The target is a DUF952 domain-containing protein from Arenimonas.

Target sequence: MSVQALPFGVYILAREADWARAHELGYWHTPALESEGFIHAASHEQVPGVYARHFADHVKVFVLKLDEAALVDYLQWDAHPVTGELYPHITAPIPLESVERVYEWPLEY

Starting antibody Fv, numbered sequentially along each chain: VH: EVQLQQSGPVLVKPGASVKISCKASGYTFALYNIHWVRQSNGKSLEWIGRIFAKKGKASYKHNFKDKASLTVDKSSSTAYMELHSLTSEDSAVYYCARLNRGYWGQGTTLTVSS VL: QAVVTQESALTTSPGETVTLTCRSSTGDRIGSRYANWVQEKPDHLFTGLIAGVRKRNPGVPARFSGSLIGDKAALTITGAQTEDEAIYFCALSFVKNMVFGGGTKLTVL

Here is the predicted structure of the unmutated complex.
């Protein structure tokens, strides 16, 4: 794998089936929005770690780069309760029009 | 404490331009949008546009594209709205707001009178 | 151009539960829009109550809660108090546009 960094931004890691469902609905939504009040996201630097911890049972996932200006009104950075690391959380559903770019993770050569 | 402090009330003649300021404090200005909204005659609110302070990039409601110009000065943490070619229909109270966490300025009353 | 519809007025009593609603004229599922709730008190005092769908802003009393009900965003005040007498605006955010409703005048008698 090339040591190619993702561009600066906030990202959603999406399993293939979930991304397909988002296309049917017109927006990205997770059960966490209802149960916790927000959607879990990751910074460009956090994507590899989130993949390794929560998505490594999948050969590939989609990594959705979000339009920062569209989302900063609903973006908050919260400390992980155990590690203290700040993670981005989004307090609203994400319209597909707010997905700026889609990558496959791991990245191509 | 987050505060958005707007410039004072303005009385101008039709055809004039005016620049309203919104000074932010208590947070990292570059990280958020500043929205501009007006309320005419105590009626419903109209969204004018927003500016993302980090990039200085503005988006406008289509009917305000030629009426308003939004800018920021990051060094002073201040957002500006310039209103052009004013008519009596532009008389309103104008607000800046950071919708993230719900902070609003105190309002700037604009009166356009012949 | 979408129109955002709210009840023009509602009356409640101290201790009662009241629900204000917010809907787009285009019938869009509210899940694909960012909803915001704003309170206007006398002397043009605006306070953002909820940004997004559910998450209360800092300092907002726990009696305020946001939700989705069908195709509507909802603001519920559980145990209304006399100081809750105000005008309540909702705004629906589209990717590059935002539309405010006409506001609901809440009277608490």

However plausible, the structures and binding effects described here are predictions, not measurements.

Trial 1 makes the heavy-chain mutation Phe52→Gly in CDR-H2 and scores below the starting design, which remains the incumbent, the best so far. The phenylalanine ring rests against target Glu68, Ala69 and Val72. Glycine has no side chain to cover this helical patch, a likely cost, though the variant cannot be placed reliably on the target.

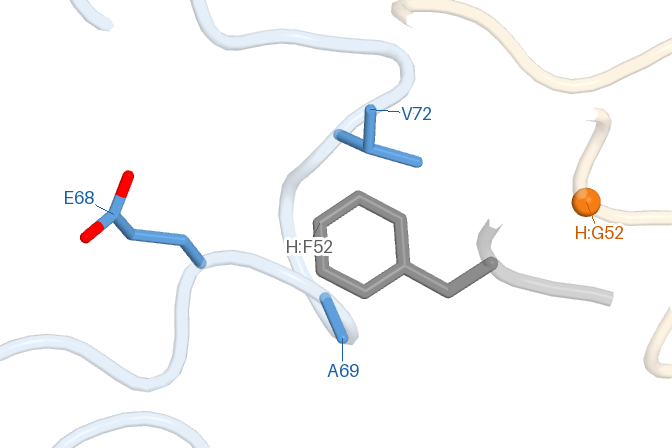
Heavy-chain Phe52→Gly beside target Glu68, Ala69 and Val72, with the old residue in gray, the new in orange and the target's in blue. Dashes in these pictures mark polar contacts in a single prediction; the description keeps to bonds found in a majority of the models.

Trial 2, heavy-chain Phe52→Met, also scores below the incumbent. Its binding geometry is uncertain, but hydrophobicity alone seems insufficient: flexible methionine may cover the patch less well than a broad, rigid ring.

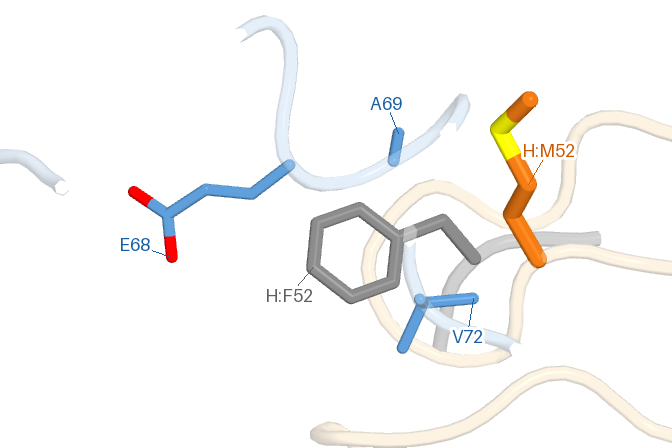
Heavy-chain Phe52→Met beside target Glu68, Ala69 and Val72.

In trial 3, light-chain Asn36→Ala in CDR-L1 scores below the incumbent. The asparagine hydrogen-bonds to target Tyr74, which alanine's methyl group cannot do. That may account for the drop, although no dependable model of the complex emerges.

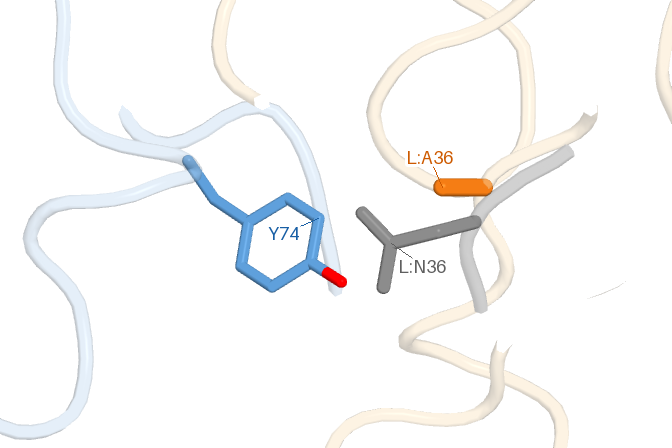
Light-chain Asn36→Ala beside target Tyr74.

Trial 4 introduces heavy-chain Asn33→Ile in CDR-H1, and the design scores far below the incumbent. The asparagine lies against target Val72 and Asp73, hydrogen-bonding to Asp73 and the backbone of Ala69. The variant's placement is unresolved, but a branched, nonpolar side chain would presumably leave those polar groups without their partner.

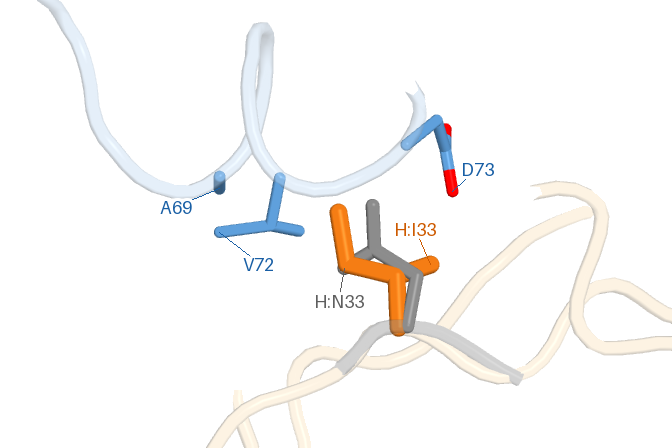
Heavy-chain Asn33→Ile, laid onto the earlier design's pose, with target Ala69, Val72 and Asp73.

With light-chain Asn36→Leu, trial 5 scores far below the incumbent. Again the new contacts cannot be read with confidence. Leucine is close to asparagine in size yet fares worse than alanine, suggesting that nonpolar bulk near target Tyr74 adds a penalty beyond the missing hydrogen bond.

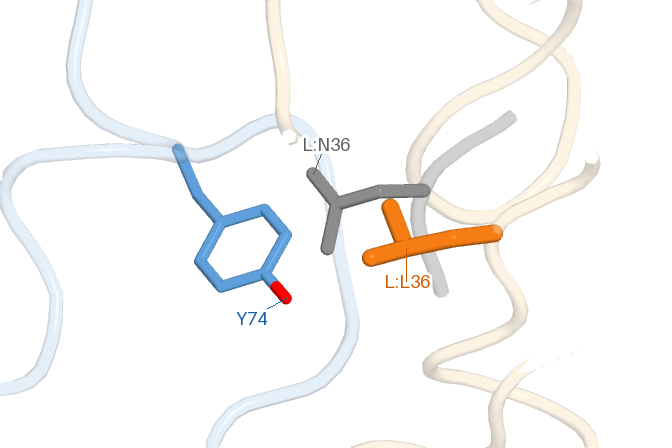
Light-chain Asn36→Leu beside target Tyr74.

Trial 6, light-chain Tyr34→Arg in CDR-L1, scores above the incumbent and is carried forward. Like tyrosine, arginine lies against target Tyr74, Ala92 and Pro95. It adds a hydrogen bond from its own backbone to target Tyr74 and another from its side chain to the backbone of target Pro93. Next door, light-chain Arg33 gains a salt bridge with target Glu34. The benefit plausibly comes from a long stem that preserves the packing while its polar tip reaches a backbone carbonyl.

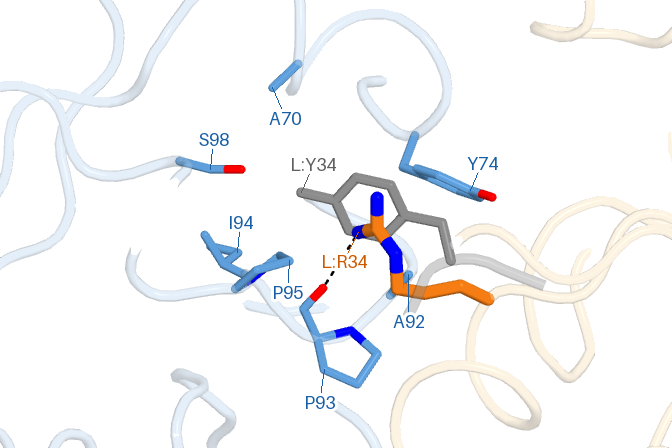
Light-chain Tyr34→Arg among target residues including Tyr74, Ala92, Pro93 and Pro95.

Light-chain Lys55→Asn in CDR-L2 follows in trial 7 and scores above the incumbent, so it joins light-chain Arg34 in the design. Both side chains touch target Thr91, so the direct contact does not explain the gain. Neighbouring light-chain Arg54 acquires a hydrogen bond to the backbone of target Ser35, hinting that the shorter, neutral residue lets the loop settle more favorably.

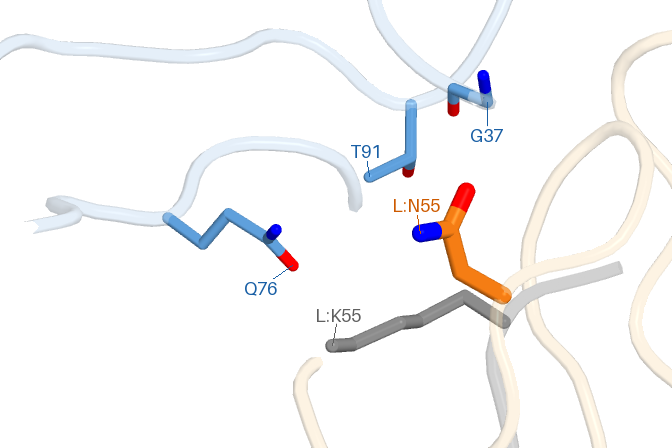
Light-chain Lys55→Asn with target Gly37, Gln76 and Thr91.

Trial 8 makes heavy-chain Phe52→His and scores far below the incumbent. Histidine keeps contact with target Ala69 but loses Glu68 and Val72. Heavy-chain Lys54 also loses its salt bridge with target Glu68, while heavy-chain Asn33 and light-chain Arg34 lose their hydrogen bonds to the target backbone at Ala69 and Pro93, respectively. A new contact between light-chain Ser93 and target Tyr74 does not compensate. The smaller, more polar ring appears to unsettle contacts well beyond its own.

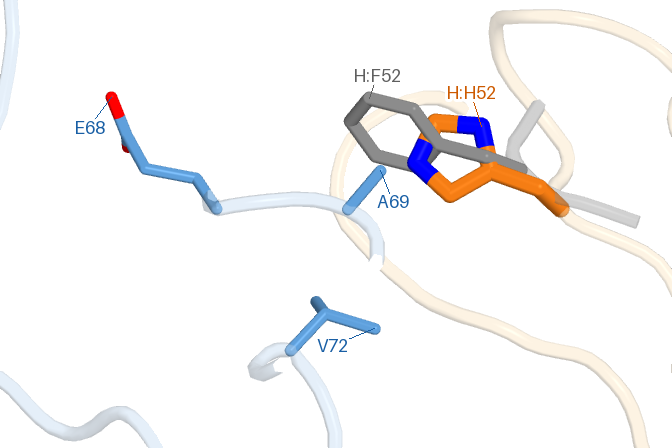
Heavy-chain Phe52→His beside target Glu68, Ala69 and Val72.

In trial 9, the mutation is light-chain Arg34→Lys, which scores below the incumbent. Lysine retains the charge, the packing and the backbone-mediated bond to target Tyr74, but its side chain bonds to the target backbone at Ala70 instead of Pro93. Meanwhile, light-chain Arg54 trades its bond to target Ser35 for a salt bridge with target Glu34. Positive charge alone seems insufficient at position 34, where arginine's reach and bonding geometry probably matter.

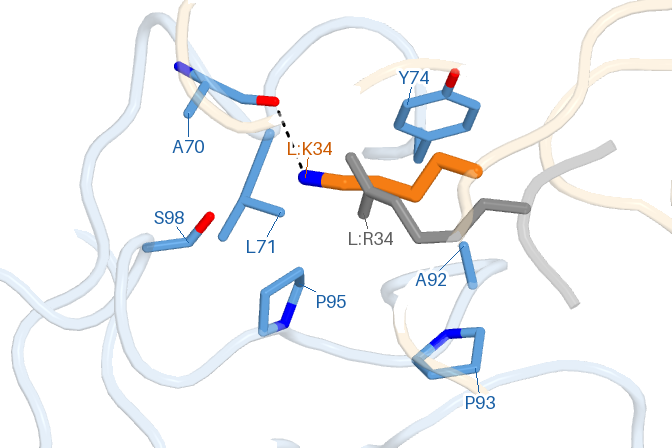
Light-chain Arg34→Lys among target residues including Ala70, Tyr74, Ala92, Pro93 and Pro95.

Trial 10, light-chain Arg54→Leu in CDR-L2, scores about level with the incumbent and is not kept. Leucine still touches target Gly37 but gives up arginine's hydrogen bonds to the backbone of target Glu34 and Ser35. Light-chain Val53 also loses its contact with target Leu33 and its backbone-to-backbone bond with target Thr91. The contacts do not explain why these losses cost so little; this part of the interface may simply be tolerant.

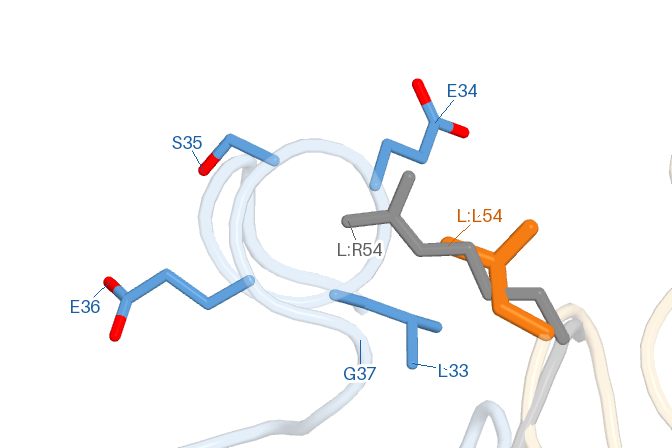
Light-chain Arg54→Leu beside the target stretch from Leu33 to Gly37.

Light-chain Asn55→Phe, in trial 11, scores roughly even with the incumbent, so asparagine stays. The ring maintains contact with target Thr91 and extends to target Gln76. Covering more of this polar surface with a hydrophobic group apparently offers no net benefit.

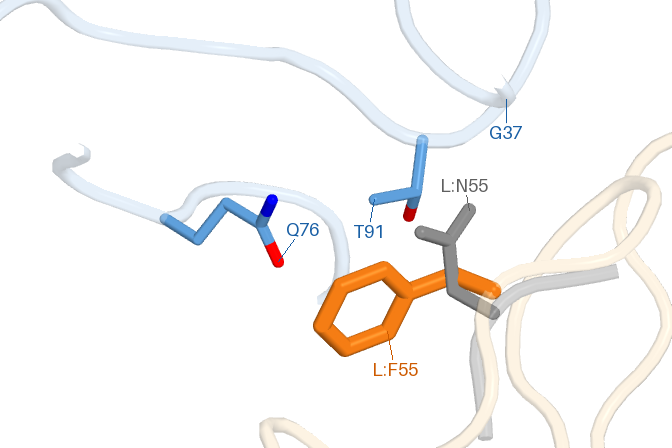
Light-chain Asn55→Phe with target Gly37, Gln76 and Thr91.

Trial 12 introduces light-chain Val53→Ile in CDR-L2; the design scores above the incumbent and replaces it. Both residues lean on target Leu33, while valine's backbone bond to target Thr91 is absent with isoleucine. The extra carbon may fit the leucine more snugly, but the contacts alone do not establish why the design improves.

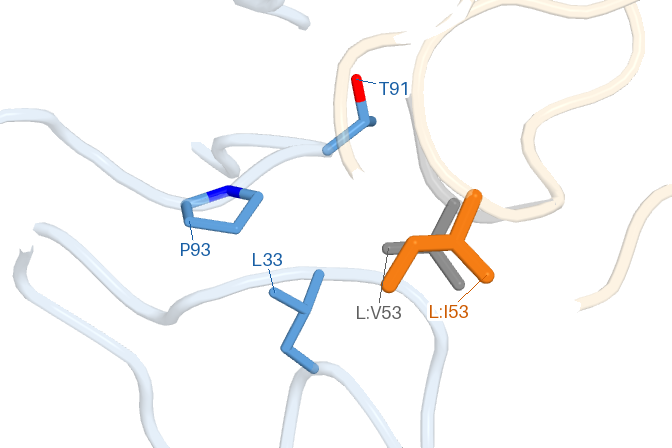
Light-chain Val53→Ile with target Leu33, Thr91 and Pro93.

Trial 13 repeats heavy-chain Phe52→His, now alongside light-chain Ile53, and scores far below the incumbent. Once more the ring retains only target Ala69, heavy-chain Asn33 loses its bond to that residue's backbone, and heavy-chain Lys54 loses its salt bridge with target Glu68. The recurrence supports the idea that phenylalanine holds these neighbouring interactions in place.

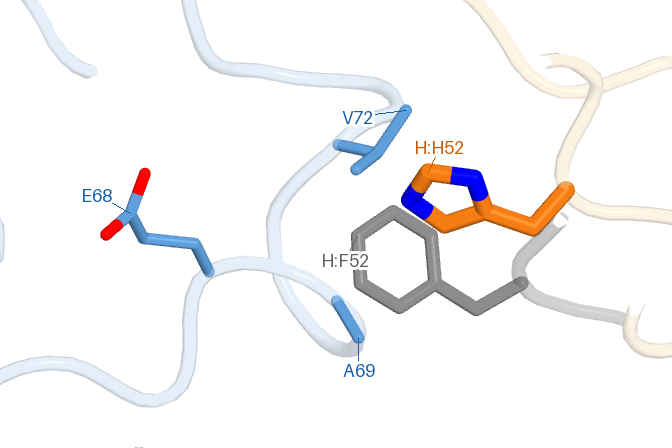
Heavy-chain Phe52→His with target Glu68, Ala69 and Val72.

In trial 14, heavy-chain Ala53→Pro in CDR-H2 scores about the same as the incumbent and is set aside. Neither residue makes a lasting contact with the target, and the loop seems to tolerate proline's rigidity without profiting from it.

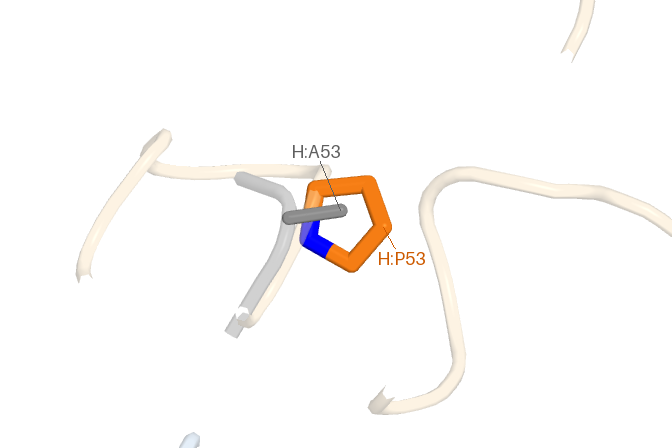
Heavy-chain Ala53→Pro, with no target residue close enough to draw.

Heavy-chain Ala58→Ile, also in CDR-H2, leaves trial 15 scoring roughly on par with the incumbent, which stands. Neither side chain engages the target consistently, so the added hydrophobic bulk probably has nothing there to cover.

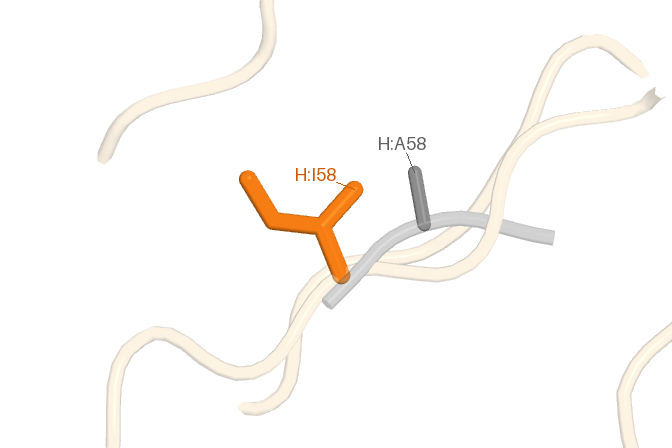
Heavy-chain Ala58→Ile, with no target residue within drawing range.

Trial 16 makes light-chain Ala35→Pro in CDR-L1, scores below the incumbent and is dropped. Alanine only grazes target Tyr74, and proline makes no persistent contact, but the surrounding loop changes partners. Light-chain Ile30 leaves target Tyr27 and Pro95, and light-chain Arg33 leaves target Pro93. Instead, light-chain Ser32 meets target Tyr27, while light-chain Arg29 touches target Leu25 and bonds to its backbone. Proline's constrained backbone probably pushes the loop into a less favorable arrangement.

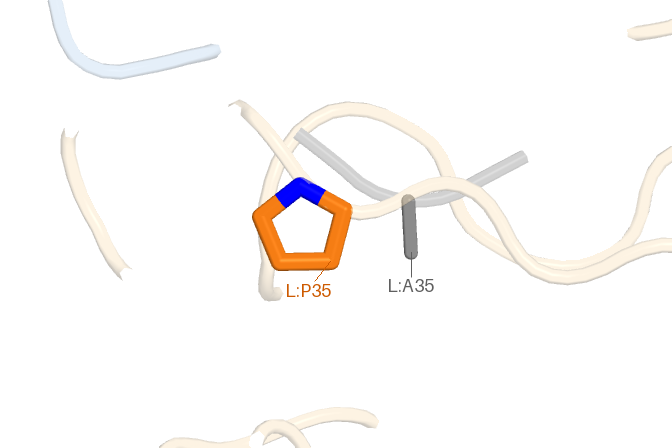
Light-chain Ala35→Pro, with no target residue near enough to show.

The best design overall comes from trial 12 and carries light-chain Tyr34→Arg, Val53→Ile and Lys55→Asn, with the heavy chain unchanged. It scores far above the starting design, and its interface is predicted with confidence.

Final sequence: VH: EVQLQQSGPVLVKPGASVKISCKASGYTFALYNIHWVRQSNGKSLEWIGRIFAKKGKASYKHNFKDKASLTVDKSSSTAYMELHSLTSEDSAVYYCARLNRGYWGQGTTLTVSS VL: QAVVTQESALTTSPGETVTLTCRSSTGDRIGSRRANWVQEKPDHLFTGLIAGIRNRNPGVPARFSGSLIGDKAALTITGAQTEDEAIYFCALSFVKNMVFGGGTKLTVL

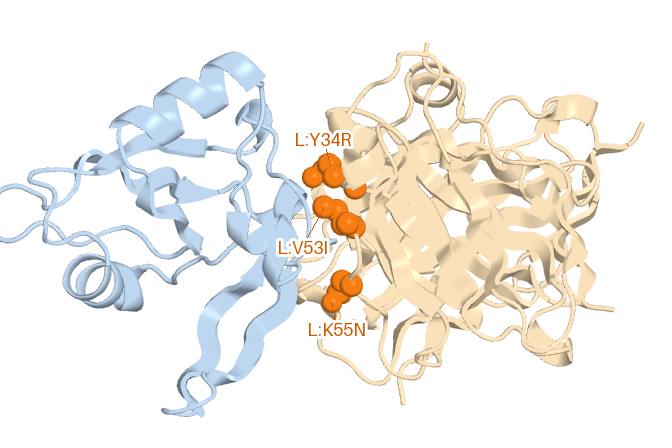
The whole final complex, with the target in pale blue, the binder in pale orange and the side chains that differ from the start as orange spheres.

Against the target stretch from Asp67 to Leu75, the predictions favor a nonpolar aromatic ring surrounded by well-placed polar groups. Heavy-chain Phe52 covers target Glu68, Ala69 and Val72, while heavy-chain Asn33 and His35 hydrogen-bond to target Asp73, and light-chain Asn36 to target Tyr74. Heavy-chain Asn100 bonds to the target backbone, and heavy-chain Lys54 and Lys57 pair with target Glu68 and Asp67, respectively. Of these binder residues, only Phe52, Asn33 and Asn36 are tested by mutation.

Across the rest of the site, the predictions favor arginine at light-chain position 34, lying along target Tyr74, Ala92 and Pro95 and reaching the backbone of Pro93. They also prefer isoleucine to valine at light-chain position 53, against target Leu33, and a neutral residue to lysine at light-chain position 55. They disfavor glycine, methionine or histidine in place of heavy-chain Phe52, nonpolar replacements for heavy-chain Asn33 or light-chain Asn36, lysine in place of light-chain Arg34, and proline at light-chain position 35.